# Fitting a nanobody to the tail of a DUF1488 protein

A histidine sits at the very end of our target, a DUF1488 domain-containing protein from Burkholderiaceae. It closes a short beta strand, which forms the binding site together with the neighboring helices. All structures and binding outcomes described here are computed, not measured.

The target sequence is: MALSFSNPSRSYDGTRHGVWFWGYDKAREITFFVEDGVLKNFDSALGSDEAEVLASFDRHRNEILKVAMSLYADGPQTLYTLH

The starting nanobody is: EVQLVESGGGLVQPGGSLTLSCAASGSISSFILMAWYRQAPGKKRELVAGIGSEGDIEYMDSVKGRFTISRDNAKNSVYLQMNSLRAEDTAVYYCAAFLYISPGYFQSYWGQGTLVTVSS

Backbone model:
């Protein structure tokens, strides 16, 4: 496995309407952003409140991380956005 | 606009088989991952099987050996052959596709779902 998600941190972005989270390829930090619209496909009852969005992310974290792993490619790109 | 059209769901007895199909319609530049998810009443949506652009395949543990994902790149279609079905496989099955737009930027598309019911 090239990408590690041992750090459970995530951060809500009310301006961009999504959740930031981070993975590591050895010492290299890879930043991910998943939009609220994508989260709604995992949780159809998703509200717009920050706490509800973060709770929804936490509930579906494993499935979101699997997508992130599948999209990650070794190369110069360190920011990944899922719309 | 890309649309995903699912088909093949239905009612089947335990031990039976179904084949689900998902065809992408409209114009797409490329897809890097296509996948089947499922959601049973009262449960979280979960990845069932995924297939990448290089033919790399992943299955959830409970379906390994029973389900087979495949794709037809010329038709922009993905298939899920489901064998030895169990009551626990009852769910709405969703097709998803993840398209490369630019470096680090991916667009997701989801189908409407197709119901699979496994009951005696």
């Amino acid at each position: 496995m090239a990408l590690s998600f041992s750090n459970p941190s995530r951060s809500y972005d009310g301006t961009r309407h999504g959740v930031w989270f981070w993975g590591y390829d050895k010492a290299r930090e890879i930043t991910f952003f998943v939009e609220d619209g994508v989260l709604k496909n995992f949780d159809s009852a998703l509200g717009s409140d920050e706490a509800e969005v973060l709770a929804s992310f936490d509930r579906h974290r494993n499935e979101i991380l699997k997508v992130a792993m599948s999209l990650y490619a070794d190369g110069p790109q360190t920011l990944y956005t899922l719309h | 606009e890309v649309q995903l059209v699912e088909s093949g769901g239905g009612l089947v007895q335990p031990g039976g088989s179904l084949t689900l199909s998902c065809a992408a319609s409209g114009s797409i530049s490329s897809f890097i991952l296509m996948a089947w998810y499922r959601q049973a009443p009262g449960k979280k949506r979960e990845l069932v099987a995924g297939i990448g652009s290089e033919g790399d395949i992943e299955y959830m543990d409970s379906v390994k050996g029973r389900f087979t994902i495949s794709r037809d790149n010329a038709k922009n279609s993905v298939y899920l052959q489901m064998n030895s079905l169990r009551a626990e496989d009852t769910a709405v099955y969703y097709c998803a596709a993840f398209l490369y737009i630019s470096p680090g930027y991916f667009q997701s598309y989801w189908g409407q779902g197709t119901l699979v019911t496994v009951s005696s």

Numbering runs sequentially along each chain, without an antibody scheme. The nanobody's third binding loop, CDR3, pairs backbone to backbone with target T81 and that last histidine, H83, while its framework rests against helical target residues such as N41 and F42. Each step makes one change to the current lead, the best nanobody up to that point.

## Step 1: F98Y

With F98Y in CDR3, predicted binding is stronger, and this variant becomes the current lead. Phenylalanine lies against target V67 and L82. Tyrosine, which adds a hydroxyl to the ring, keeps only V67 in this model, and binder R45 stops packing against target N41. These contacts do not explain the gain.

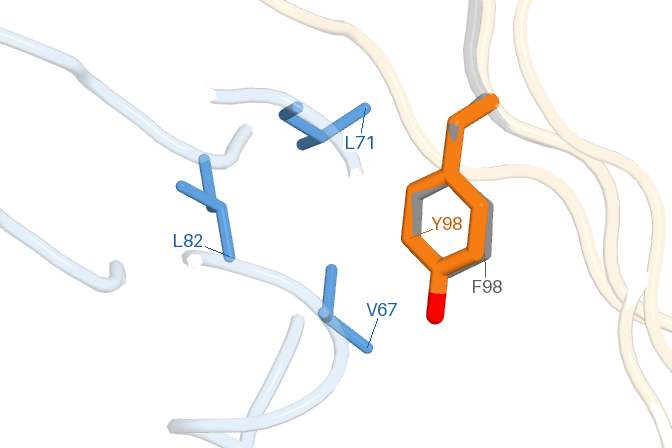
F98Y is shown with the old side chain in gray, the new one in orange, and target V67, L71 and L82 in blue. The close-ups each come from a single predicted structure, whose polar contacts are dashed; the description keeps to bonds found in a majority of the models.

## Step 2: S108H

Changing CDR3's S108 to histidine makes predicted affinity fall sharply, so serine stays. S108 pairs its backbone with target H83 and also hydrogen bonds to that residue's main chain. The histidine variant cannot be placed reliably on the target, which suggests there is no room for a ring here.

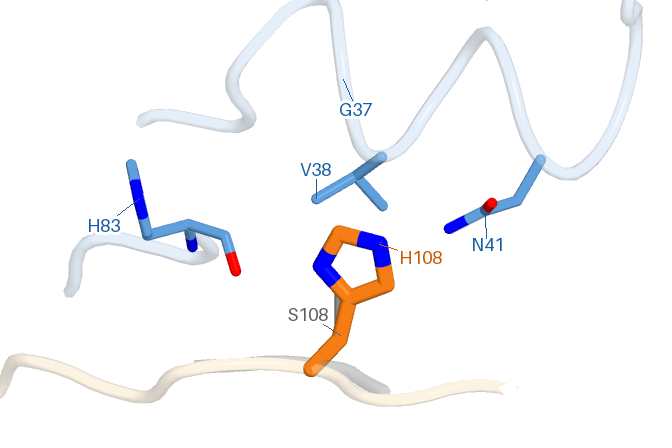
S108H is shown with target G37, V38, N41 and H83.

## Step 3: Y105S

Y105S, also in CDR3, scores above the current lead and is carried forward. Tyrosine leans on target T81 and H83 and hydrogen bonds to H83. Serine gives up the packing but keeps the bond, so a smaller side chain may sit more comfortably beside this strand.

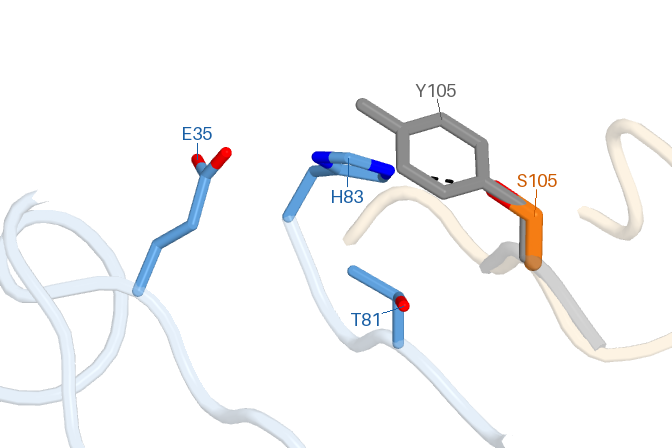
Y105S appears beside target E35, T81 and H83.

## Step 4: I101A

Computed binding goes down with I101A, and the change is dropped. This CDR3 isoleucine only grazes target H83, and alanine has no lasting contact. Elsewhere, binder I32 gains packing with target L71, and binder R45 with target F42. The isoleucine's bulk may help shape the loop.

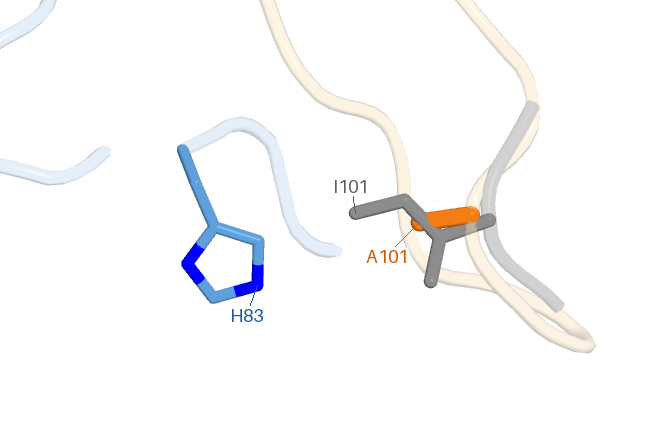
I101A is drawn with target H83.

## Step 5: E54G

E54G, in CDR2, leaves predicted affinity about level, and the current lead stands. Neither residue keeps in contact with the target, which probably explains why removing a negative charge matters so little.

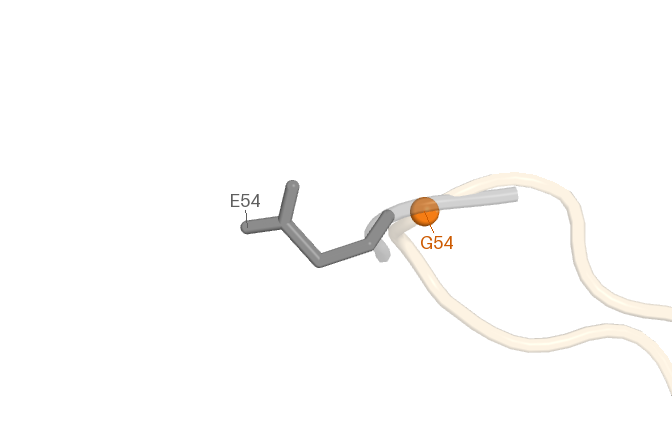
E54G is shown with no target residue near enough to draw.

## Step 6: F106Q

Predicted binding is far weaker with F106Q, so phenylalanine remains. This CDR3 residue presses its ring against target L71 and Y80 while its backbone pairs with T81 and H83. Glutamine yields no trustworthy model of the complex. A polar amide is probably a poor match for this hydrophobic surface.

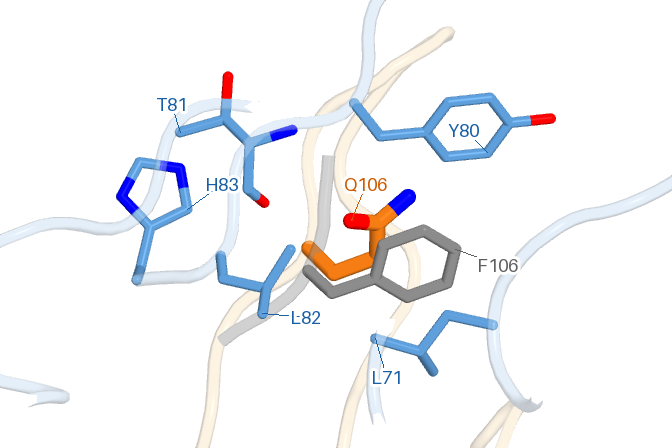
F106Q appears among target L71, Y80, T81, L82 and H83.

## Step 7: E58Q

Predicted affinity rises with E58Q in CDR2, and the change joins the current lead. Glutamate brushes target K66 and S70, whereas glutamine brushes only S70. Removing a negative charge near a lysine is not an obvious benefit, and these faint contacts leave the gain unexplained.

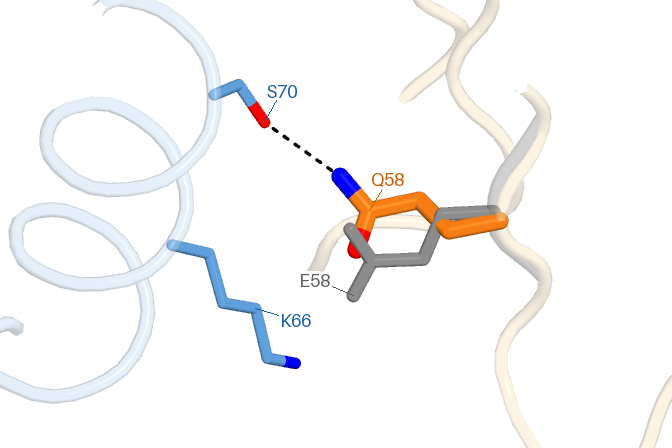
E58Q is shown near target K66 and S70.

## Step 8: L99A

L99A scores about the same as the current lead and is not kept. Although the position is in CDR3, neither leucine nor alanine consistently reaches the target, so the extra bulk seems dispensable.

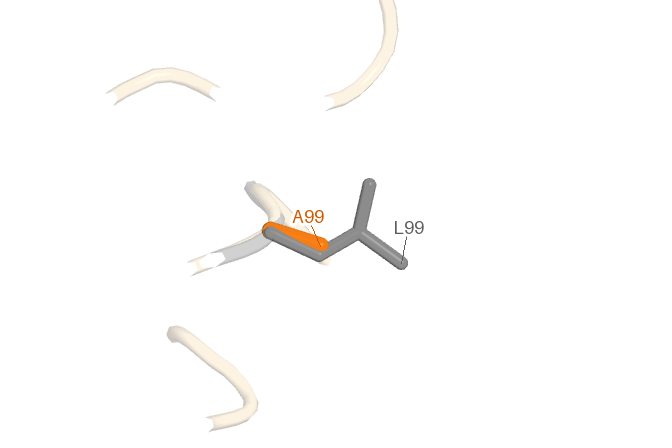
L99A is drawn without target residues, as none is close enough.

## Step 9: P103S

Computed binding holds roughly steady with P103S in CDR3, and proline stays. Proline just reaches Q77 in a target loop, while serine hydrogen bonds to it through its own backbone. Meanwhile, binder S105 loses its bond to target H83. The gain and loss may cancel, or neither may matter much.

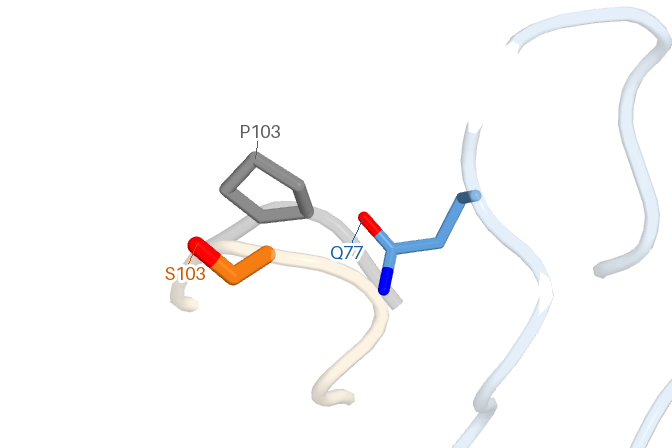
P103S appears next to target Q77.

## Step 10: Y98V

Y98V scores below the current lead and is set aside. In the lead's model, tyrosine now contacts both target V67 and L82. Valine merely skims L71 and L82, though binder I32 gains packing against target L71. A short, branched side chain probably cannot cover this hydrophobic patch as a ring does.

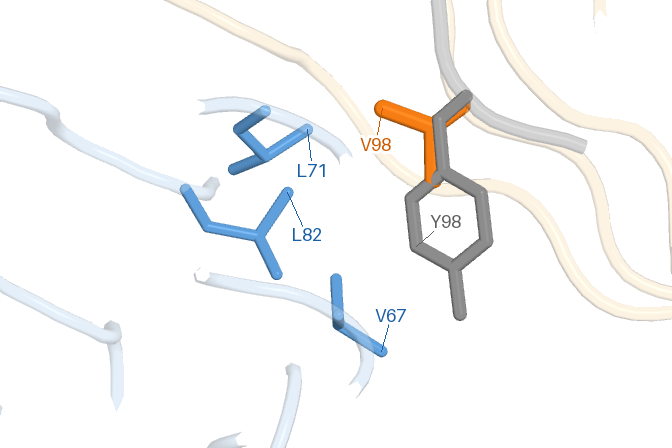
Y98V is shown with target V67, L71 and L82.

## Step 11: S105V

With S105V, predicted binding is essentially unchanged, so serine is retained. Valine loses the hydrogen bond to target H83 and only lightly touches T81 and H83. Since tyrosine makes that bond and fares worse than serine, compact size seems to count for more here than the bond does.

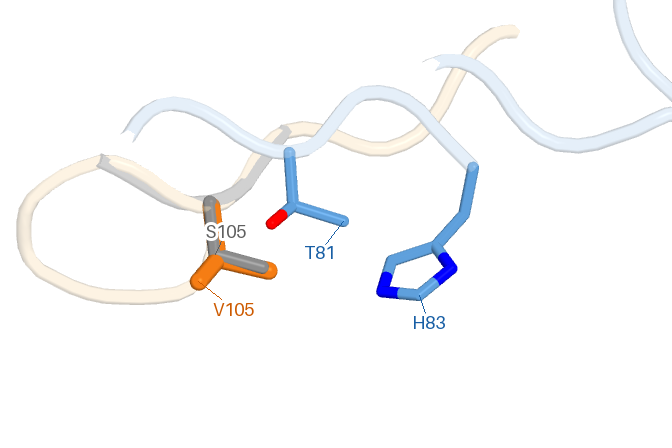
S105V is drawn beside target T81 and H83.

## Step 12: Q107T

Predicted affinity falls with Q107T in CDR3, and glutamine stays. Glutamine lies along target H83 and hydrogen bonds to its backbone. Threonine makes only glancing contact with L82 and H83, and binder S108 also loses a bond to the H83 backbone. Threonine is polar too, but apparently lacks the reach.

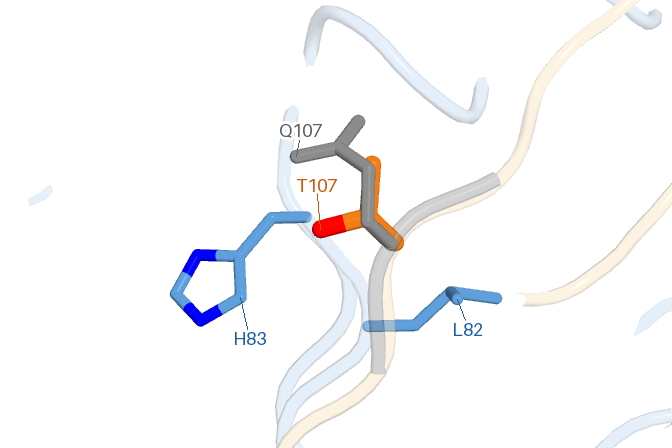
Q107T appears with target L82 and H83.

## Step 13: I101A

I101A, now tried in a lead that carries E58Q, again makes predicted binding weaker and is discarded. As before, the light touch on target H83 disappears and binder I32 settles against target L71. This time binder K44 also loses its hydrogen bond to the backbone of target R59. These scattered shifts suggest that I101 indirectly affects how the nanobody sits.

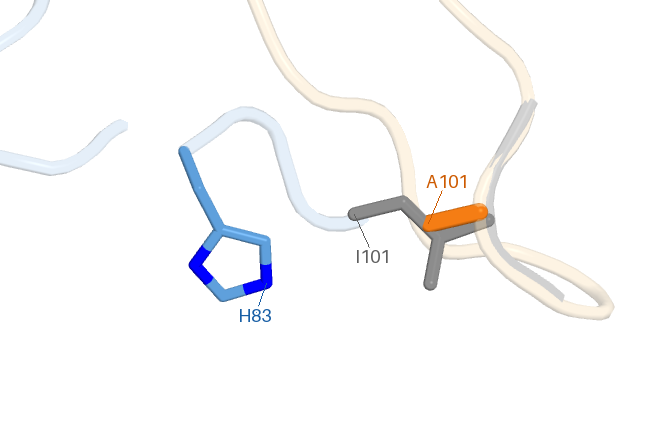
I101A is shown alongside target H83.

## Step 14: Y98W

Computed binding goes up with Y98W, which becomes the current lead. Tyrosine rests on target V67 and L82, while tryptophan spans V67 and L71, a helical turn apart. Its broader ring system probably covers the helix's hydrophobic face better, which would also fit the loss with valine.

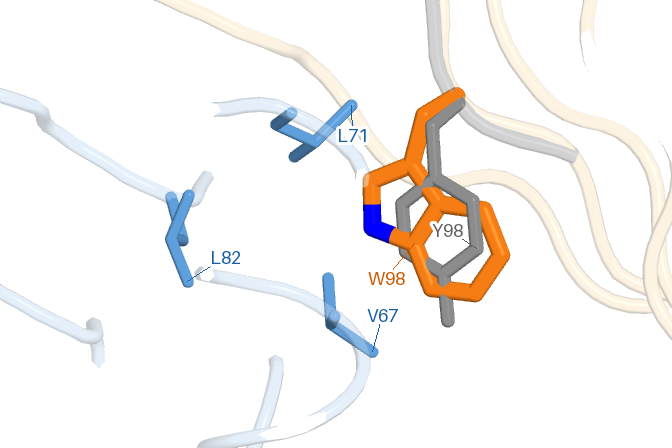
Y98W is drawn with target V67, L71 and L82.

## Step 15: S108T

S108T scores below the current lead, so serine is kept. Threonine preserves the hydrogen bonds to the backbone of target H83, and binder F106 even gains packing with target L82. The contacts alone do not account for the loss. Together with the histidine result, it suggests a space where even an extra methyl group is awkward.

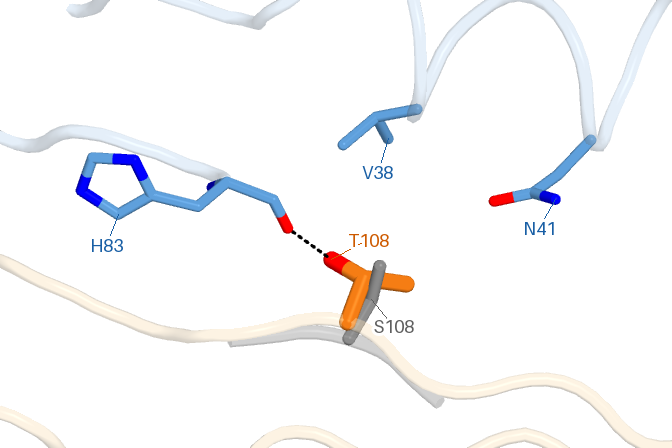
S108T appears near target V38, N41 and H83.

## Step 16: L33A

L33A, in CDR1, makes little difference to predicted affinity and is not adopted. Leucine sits against target S70 and L71, whereas alanine hardly reaches L71. However, binder S53 gains hydrogen bonds to the backbones of both target residues, which may offset the lost packing.

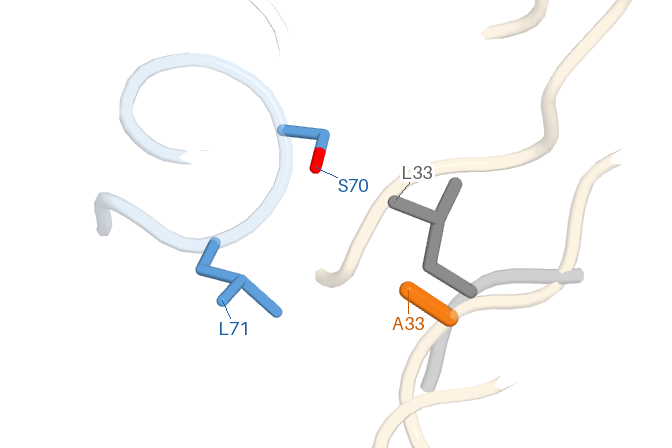
L33A is shown beside target S70 and L71.

## Step 17: F106L

Computed binding goes down steeply with F106L, and phenylalanine stays. Leucine keeps the backbone pairing with target T81 and H83 and the contact with L71, but trades Y80 for L82. Around target L71, binder I32 replaces binder L33 as a packing partner, and binder Y100 gains a hydrogen bond to its backbone. With glutamine and leucine both so costly, the position seems to need a flat aromatic ring that reaches target Y80.

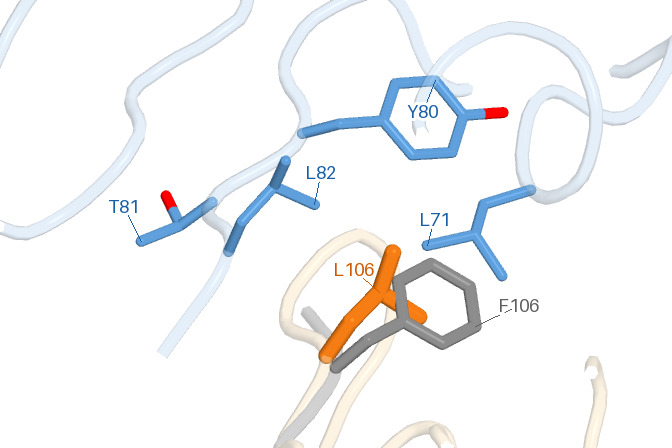
F106L appears among target L71, Y80, T81 and L82.

## The resulting design

The best design overall is the one from step 14. Relative to the start it carries E58Q/F98W/Y105S, and its predicted binding is far stronger. Its interface is modelled with confidence, and in that model binder Q58 hydrogen bonds to target S70.

Its sequence is: EVQLVESGGGLVQPGGSLTLSCAASGSISSFILMAWYRQAPGKKRELVAGIGSEGDIQYMDSVKGRFTISRDNAKNSVYLQMNSLRAEDTAVYYCAAWLYISPGSFQSYWGQGTLVTVSS

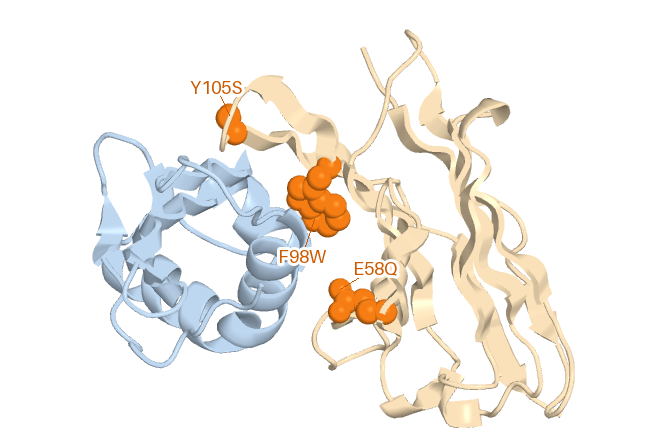
The whole final complex has the target in pale blue, the binder in pale orange and the E58Q/F98W/Y105S side chains as orange spheres.

## What this target wants from a binder

The predictions favor a CDR3 that pairs with the target's last strand, using the backbones of binder G104, F106 and S108 to hold target T81 and H83. Along this stretch of the binder they prefer a compact residue at 105, phenylalanine at 106, the long polar reach of glutamine at 107, and little bulk at 108, where serine does best.

Against the helix bearing target V67, S70 and L71, they favor a large aromatic at binder position 98, with tryptophan the best tried, and neutral glutamine over glutamate at 58. Framework Y37, K44, R45, L47 and W110 supply further contacts with the target's helices, though no step tests them.

Binder positions 33, 54, 99 and 103 tolerate the smaller residues tried. The changes to avoid are shortening 98, 101 or 107, enlarging 108, and removing the ring at 106, with the largest predicted losses coming from histidine at 108 and either replacement of F106.